The target was a nucleotidyltransferase domain-containing protein from Bacilli.

Target sequence: MNNYKFNEFINIARKLNDLDIIPMLMGSVGLEVVTGKSWESQDLDIHVPGDKRGWEVPPELSIFKWDEIMNVMTSMGYRLIDLHEHEFSKDGLSVEFGIIDTLPEFAGIQLEELEIHQREDVKLYLLNPKQYLCV

Starting minibinder sequence: SELEEFKEQLEYYRAMVKEIRENLDDFTPEEARALRRDVKHVALAAAIAYAFDENPSPELKKVANEALRAKREAKKALREVRSRN

Structure prediction before any mutation:
């Protein structure tokens, strides 16, 4: 994949792996990776472990290891621009963090069904095509 | 058709986003967030329809891209409403 957005996800994921976080690439960029098709994707949607209640929990508490994640993103030059959406921005690229643990209730996808993929030394989750149809 | 349904949804949601952005004082952050979530779901559905079509029309691709732009506009609307409150 020569998509600069996927490469940036890999750079972020490598640092998250150092925190013992295996992130999931979701949204339209994740869909590009899974299907091999391209369109005008602009944003990264990264899901990480958190409270399954999602938005019902205050945004500063809903994502596990949130302070560590903020330090990682800041170290890479990102700024937090929306705490409620867990959204960072750098040079016009938006990165939003979502919560893996909402998937069972939201999409019927059990956490044990998630497939770990590896790119070089980086571990990540990707939904397979069938799982994407459930989202 | 599924394509015509996406077009109708996009027309509706783009009009709603425009209404919010032009009348920030009339909407709460919660209302703008709800709209943004709805637009996000439409954009994902359109992207999925495009991605899984074996021979997608240029119009389907255009609609999928338009949906992504609408999602970005809905996010801006939410940000603007929050900044007023």
């Amino acid at each position: 994949m020569n998509n600069y957005k996927f490469n940036e996800f890999i750079n972020i994921a490598r640092k998250l792996n150092d925190l013992d976080i295996i992130p999931m690439l979701m949204g339209s960029v994740g869909l590009e990776v899974v299907t091999g098709k391209s369109w005008e994707s602009q944003d990264l949607d990264i899901h990480v472990p958190g409270d399954k209640r999602g938005w019902e929990v205050p945004p500063e508490l809903s994502i596990f290891k949130w302070d560590e994640i903020m330090n990682v993103m800041t170290s890479m030059g990102y700024r937090l621009i929306d705490l409620h959406e867990h959204e960072f921005s750098k040079d016009g690229l938006s990165v939003e963090f979502g919560i893996i643990d909402t998937l069972p209730e939201f999409a019927g996808i059990q956490l044990e069904e998630l497939e770990i993929h590896q790119r070089e030394d980086v571990k990540l989750y990707l939904l397979n095509p069938k799982q994407y149809l459930c989202v | 058709s599924e394509l015509e349904e996406f077009k109708e949804q996009l027309e509706y949601y783009r009009a709603m986003v425009k209404e919010i952005r032009e009348n920030l004082d009339d909407f709460t952050p919660e209302e703008a967030r709800a709209l943004r979530r709805d637009v996000k779901h439409v954009a994902l559905a359109a992207a999925i329809a495009y991605a899984f079509d074996e021979n997608p029309s240029p119009e389907l691709k255009k609609v999928a891209n338009e949906a992504l732009r609408a999602k970005r506009e809905a996010k801006k609307a939410l940000r603007e409403v929050r900044s007023r409150n």

All structures and outcomes described here were predicted computationally, and none was tested by experiment.

The first candidate carried lysine in place of Asp26, a binder loop residue with no lasting target contact. Predicted binding was essentially unchanged, and the starting design remained the incumbent. The lysine found no partner either, which probably explains why the charge reversal was tolerated.

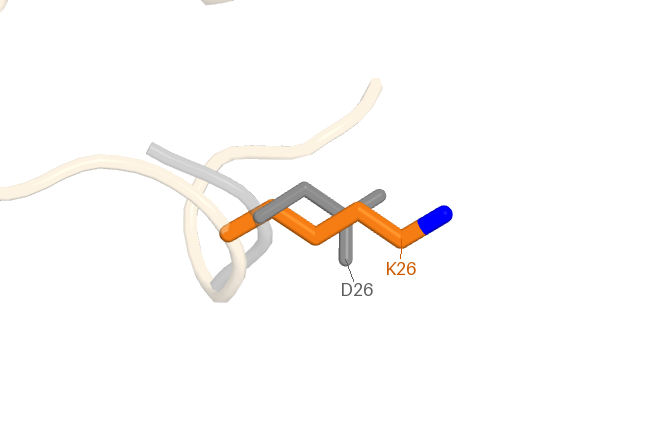
Lysine (orange) in place of Asp26 (gray), with no target residue, otherwise shown in blue, near enough to draw. The close-ups each come from a single predicted structure, whose polar contacts are dashed; the text follows the consensus of the predictions, so the two can differ.

The second candidate put glutamate in place of both Phe52 and Lys61. Phe52, on helix 2, had rested against the target's Leu31, Thr35, Pro129 and Leu133, while Lys61, on helix 3, grazed its Ser38. The modelled interface deteriorated, and the pair was dropped. The binder could no longer be placed reliably. A charge facing a largely nonpolar patch was a plausible cause, although the two mutations were not separated.

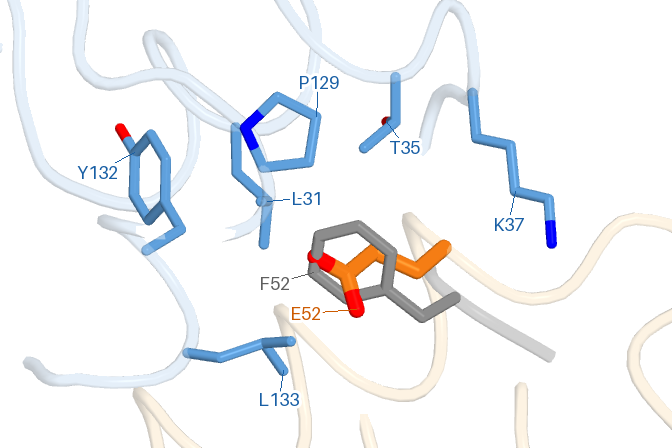
Glutamate in place of Phe52, overlaid on the earlier pose beside target Leu31, Thr35, Pro129 and Leu133.

Next came leucine in place of Arg37, a helix 2 residue lying against the target's Trp55. The candidate was predicted to bind about as well as the incumbent and was not retained. Leucine made no persistent contact, but the binder's Arg33 took over at Trp55, perhaps compensating.

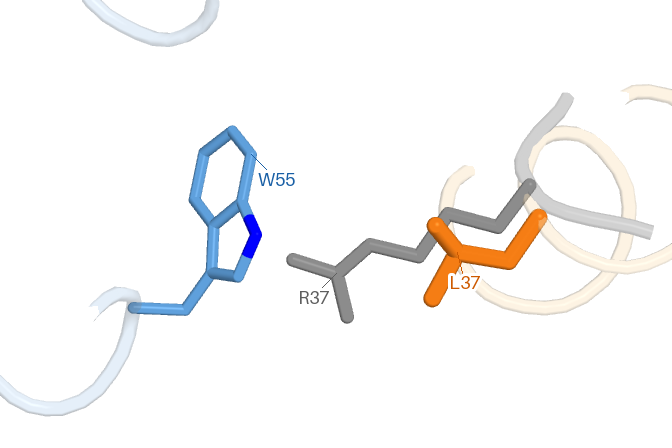
Leucine in place of Arg37, with target Trp55.

Glutamate in place of Leu44 was then combined with arginine in place of Tyr50, both on helix 2. Leu44 had touched the target's Val135, and Tyr50 had lain against its Lys37 and Trp39, with a backbone hydrogen bond to the former. The pair was predicted to weaken binding greatly and was rejected. No dependable pose emerged. Exchanging packing residues for charged ones probably removed favorable burial, at either position or both.

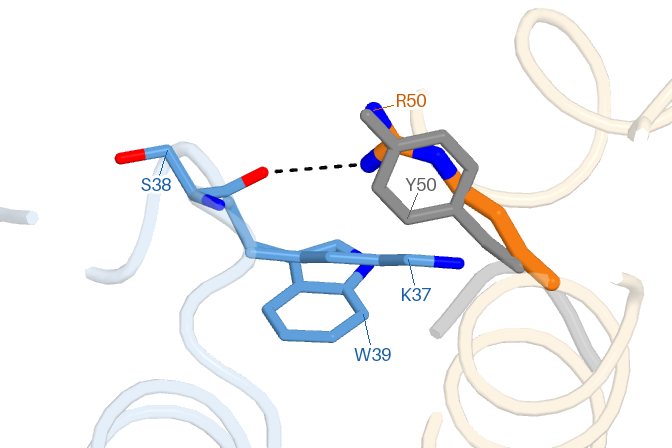
Arginine in place of Tyr50, with target Lys37, Ser38 and Trp39.

On helix 3, asparagine was tried in place of Leu68, which sat against the target's Trp39 and Glu40. The modelled interface held steady, and the incumbent stood. Asparagine hydrogen-bonded to the backbone of that glutamate, apparently offsetting the lost packing.

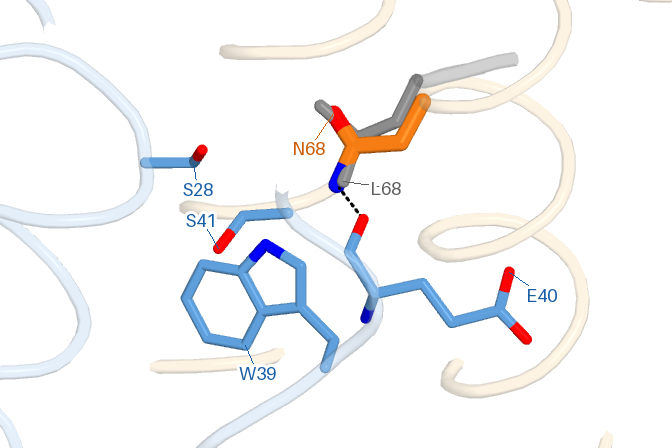
Asparagine in place of Leu68, with target Ser28, Trp39, Glu40 and Ser41.

The following candidate had phenylalanine in place of His41, which brushed the target's Phe106 from helix 2, and arginine in place of Lys75 on helix 3. That lysine had formed salt bridges with target Asp43 and Glu87 and a hydrogen bond with Ser94. Predicted binding hardly moved, so neither was kept. Phenylalanine settled against Phe106 and arginine preserved the salt bridges, suggesting that either positive side chain could serve this acidic site.

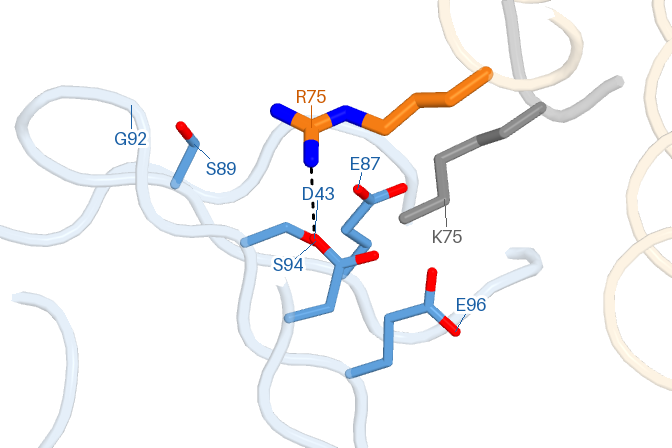
Arginine in place of Lys75, with target Asp43, Glu87, Ser94 and Glu96.

Serine in place of Glu22, a helix 1 residue without stable target contact, came together with leucine in place of Ala47, which met the target's Trp39 from helix 2. The modelled interface improved, and this candidate became the incumbent. Leu47 reached target Ser28 and Leu31 as well as Trp39, and the binder's Ile48 also met Leu31. Because Ser22 made no contact, fuller nonpolar packing was the likelier explanation, though leucine was not tested alone.

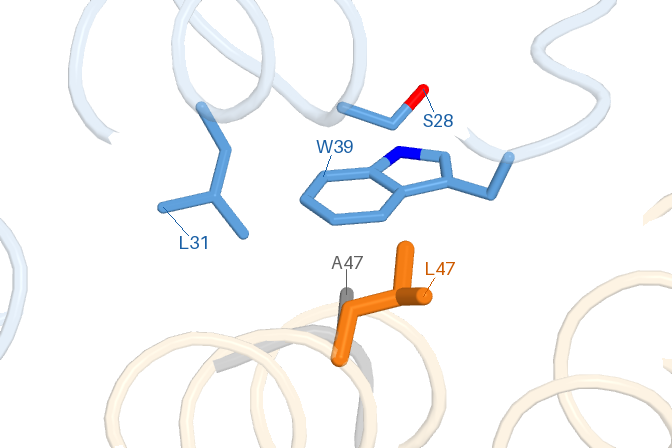
Leucine in place of Ala47, with target Ser28, Leu31 and Trp39.

Another candidate paired tyrosine in place of Arg33, on helix 2, with glycine in place of Arg72, on helix 3. The former arginine had leaned on the target's His84 and Glu85, the latter on its Gln42. Expected binding stayed about level, and the pair was set aside. Tyrosine only skimmed Glu85 and glycine had no steady partner. Contacts gained elsewhere, including a salt bridge from binder Arg82 to target Glu85, may have balanced the losses.

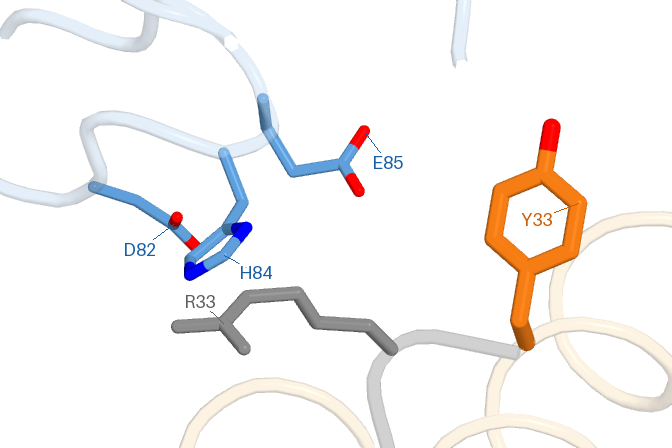
Tyrosine in place of Arg33, with target Asp82, His84 and Glu85.

Tryptophan was then introduced in place of Phe52, which in the incumbent nestled among the target's Leu31, Thr35, Pro129, Tyr132 and Leu133. This candidate was predicted to bind worse, and phenylalanine stayed. Of that patch, tryptophan touched only Pro129. The larger ring probably fitted poorly, implying that shape mattered here as well as hydrophobicity.

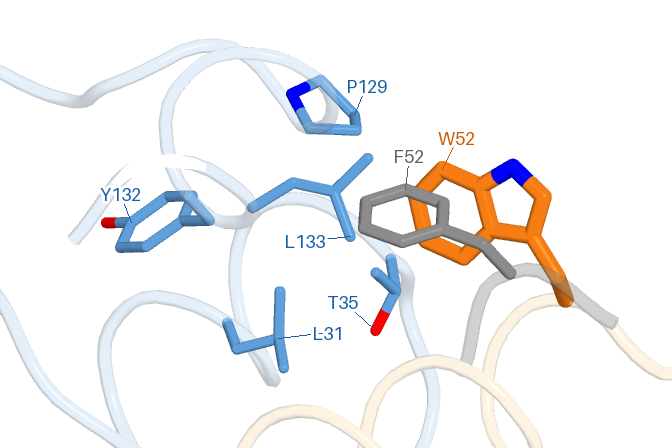
Tryptophan in place of Phe52, with target Leu31, Thr35, Pro129, Tyr132 and Leu133.

The next mutation was lysine in place of Arg36, a helix 2 residue then salt-bridged to the target's Glu87 and Glu96. It was predicted to strengthen binding greatly and was carried forward. Lysine bridged target Glu85 and Glu96. Meanwhile, binder Lys40 switched from target Glu96 to Asp45, and binder Lys61 engaged target Ser38 and Trp39. The compact ammonium group may have suited the acidic cluster better than arginine's broad guanidinium. Its partners alone did not explain the gain, since arginine had bridged the same glutamates in the starting design.

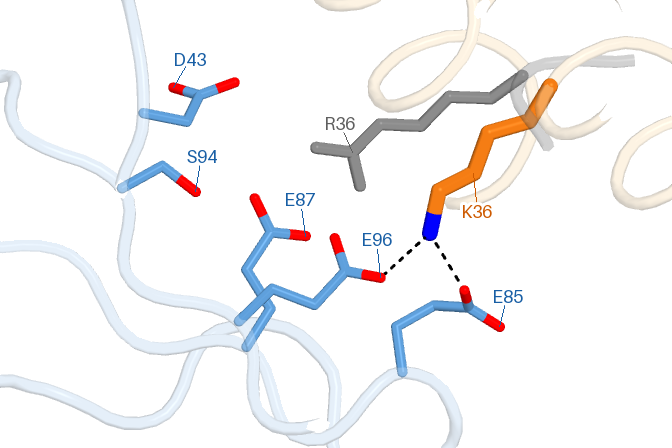
Lysine in place of Arg36, with target Asp43, Glu85, Glu87 and Glu96.

Methionine was tried in place of Leu78, which lay against the target's Glu85 from helix 3. The modelled interface deteriorated, and leucine was retained. Methionine still touched Glu85, but packing was lost elsewhere, including that of binder Leu68 on target Ser28 and binder Arg79 on target Asp82. The longer, more flexible side chain may have altered how the helix was seated.

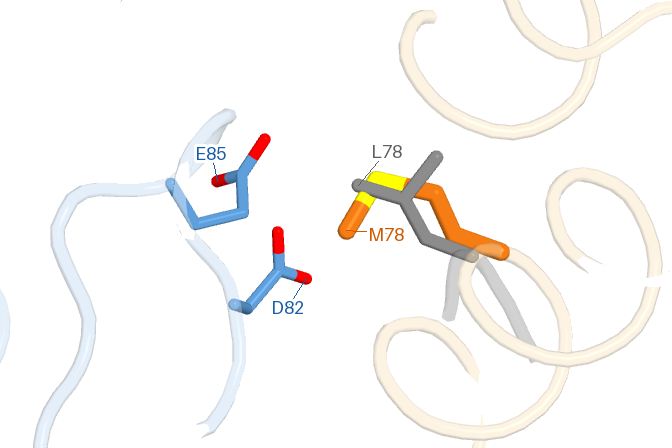
Methionine in place of Leu78, with target Asp82 and Glu85.

Asparagine in place of Lys36 was next combined with arginine in place of Asn65. Lys36 had paired with the target's Glu85 and Glu96, while Asn65, on helix 3, touched target Glu40 and hydrogen-bonded to its backbone. Predicted binding weakened, and both were discarded. Asn36 made only glancing contact with Glu85, and Arg65 had no regular partner. Either loss could have been responsible.

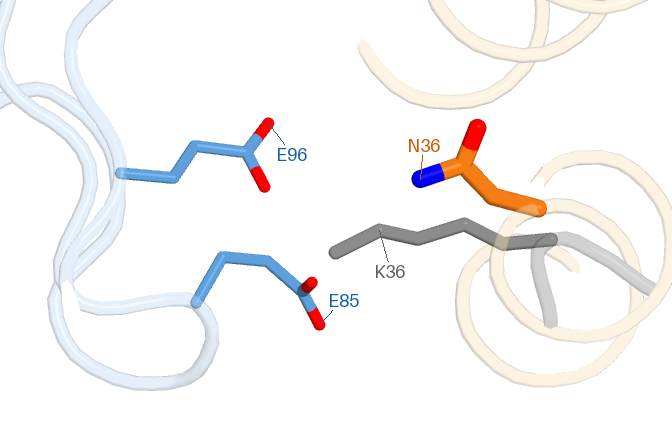
Asparagine in place of Lys36, with target Glu85 and Glu96.

A single mutation followed, aspartate in place of Lys36, the partner of the same target glutamates. The candidate was predicted to bind far worse and was not kept. The salt bridges vanished, and a negative charge now sat close to target Glu85. Repulsion added to lost attraction would account for a steeper decline than the candidate with neutral asparagine had shown.

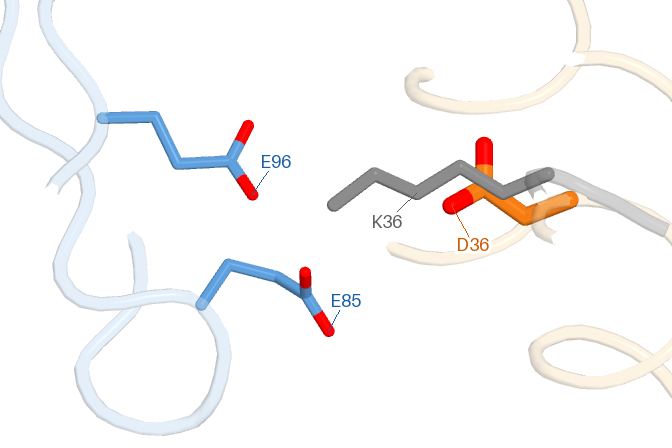
Aspartate in place of Lys36, with target Glu85 and Glu96.

The subsequent candidate carried glycine in place of Ala51 and tyrosine in place of Arg82. Ala51, on helix 2, had touched the target's Thr35 and Trp39 and made a backbone hydrogen bond to its Lys37. Arg82, on helix 3, had bridged target Asp82 and Glu85 and rested on His84. The modelled interface was comparable, leaving the incumbent in place. Glycine kept the backbone bond, which needs no side chain, and tyrosine packed against and hydrogen-bonded to Asp82. A new salt bridge from binder Arg37 to target Glu85 possibly helped compensate.

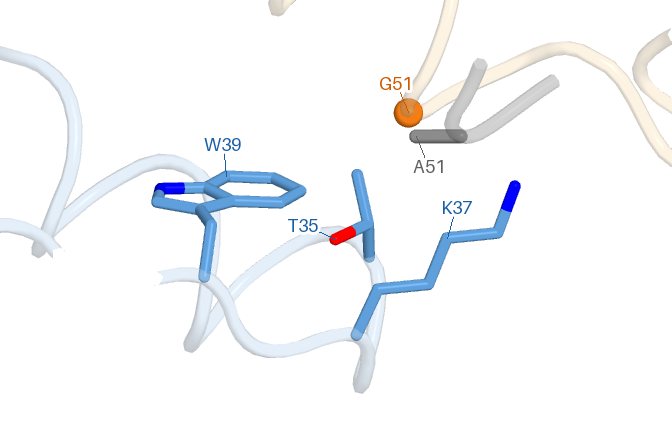
Glycine in place of Ala51, with target Thr35, Lys37 and Trp39.

Helix 3 then received leucine in place of Lys61 and alanine in place of Arg72. Lys61 had hydrogen-bonded to the backbone of target Ser38 and lain against Trp39, while Arg72 had hydrogen-bonded to target Gln42. Together the mutations were predicted to strengthen binding, and both entered the incumbent. The new residues only grazed those partners, so the contacts did not explain the gain. Leucine and alanine both favor helices, but any benefit from that was conjecture.

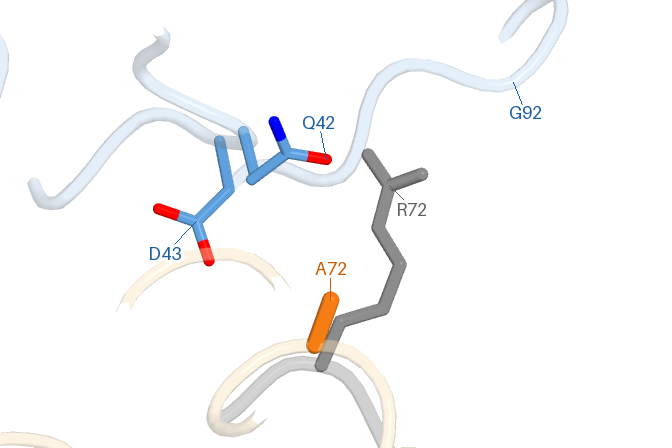
Alanine in place of Arg72, with target Gln42, Asp43 and Gly92.

Proline in place of Ser57, a loop residue lacking steady target contact, accompanied lysine in place of Leu61, which lightly touched target Ser38 and Trp39. Little changed in predicted binding, and neither was adopted. Proline made no contact, while the restored lysine recovered its hydrogen bond and packing. This hinted that the preceding gain owed more to Ala72 than to Leu61, although the proline clouded the comparison.

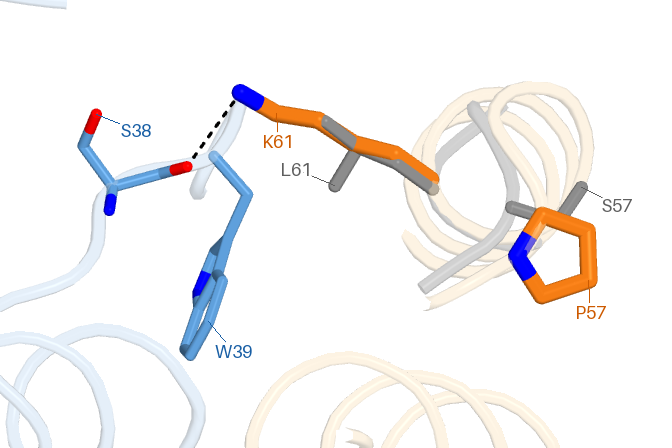
Lysine in place of Leu61 and proline in place of Ser57, with target Ser38 and Trp39.

On helix 2, methionine in place of Leu44 was paired with arginine in place of Ala45. Leu44 by now rested on the target's Gly27, and Ala45 had no consistent contact. The candidate was predicted to bind similarly, and the incumbent stood. Methionine reached target Gly27, Leu31 and Tyr132, and arginine lay against Leu133. The cost of ordering flexible side chains may have cancelled the added packing.

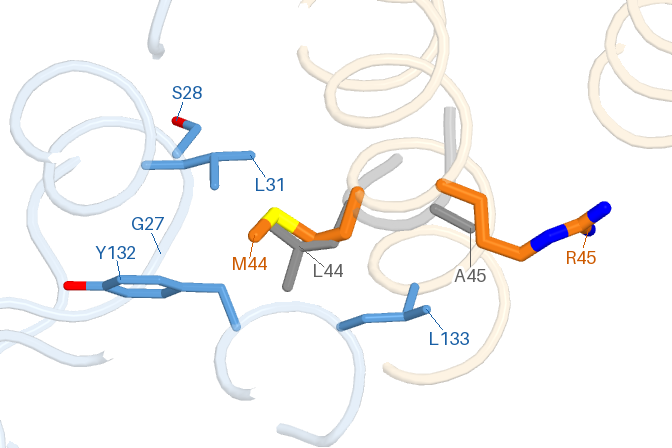
Methionine in place of Leu44 and arginine in place of Ala45, with target Gly27, Leu31, Tyr132 and Leu133.

Phenylalanine in place of Leu47 was tried with lysine in place of Phe52. Leu47 had fitted against the target's Ser28, Leu31 and Trp39, and Phe52 against its Thr35 and Pro129. The modelled interface deteriorated sharply, and the pair was rejected. Phe47 touched target Leu31, Lys37, Ser38 and Trp39, but Lys52 found no partner, and the binder's Tyr50 and Ala51 lost their packing on Trp39. Crowding by the new ring and loss of the nonpolar contact at position 52 were both plausible causes.

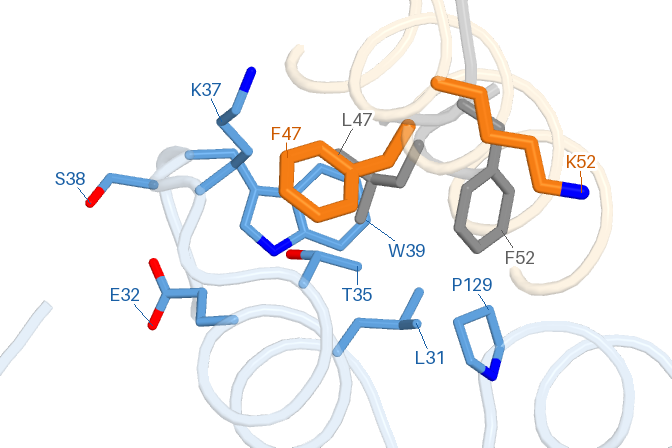
Phenylalanine in place of Leu47 and lysine in place of Phe52, with target Leu31, Thr35, Trp39 and Pro129.

The best design overall therefore carried serine in place of Glu22, lysine in place of Arg36, leucine in place of both Ala47 and Lys61, and alanine in place of Arg72. It was predicted to bind far better than the starting design, and its interface was modelled with confidence.

Final sequence: SELEEFKEQLEYYRAMVKEIRSNLDDFTPEEARALKRDVKHVALAALIAYAFDENPSPELLKVANEALRAKAEAKKALREVRSRN

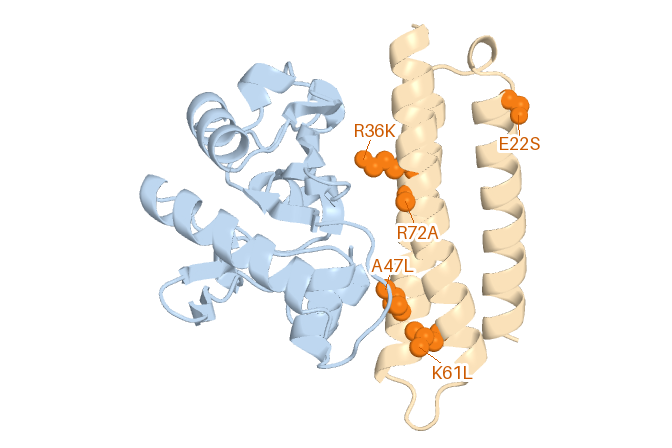
The final complex, with the target pale blue, the binder pale orange and side chains that differ from the start as orange spheres.

Taken together, the predictions favored a binder that met the target's acidic surface with positive charge. The clearest preference was for lysine at binder position 36, facing target Glu85 and Glu96, where arginine and aspartate were both predicted to do far worse. The binder's Arg33, Lys71, Lys75 and Arg82 extended these salt bridges across a surface that included target Asp43, Asp82 and Glu87, while binder Asn65 and Arg69 held target Glu40. At binder position 78, leucine was preferred to methionine.

The predictions also favored closely fitted nonpolar side chains on helix 2, against the target's Leu31, Thr35, Trp39, Pro129, Tyr132 and Leu133. Leucine at binder position 47 and phenylalanine at 52 served here, alongside Ile48, Tyr50 and Ala51. Tryptophan at 52 was disfavored, as was every candidate that put a charge at 52 or at 44 and 50, although those charges always came in paired mutations. Extra contacts did not reliably improve predicted binding, which appeared to depend more on matching charge at the acidic surface and on keeping charge and excess bulk out of the nonpolar patch.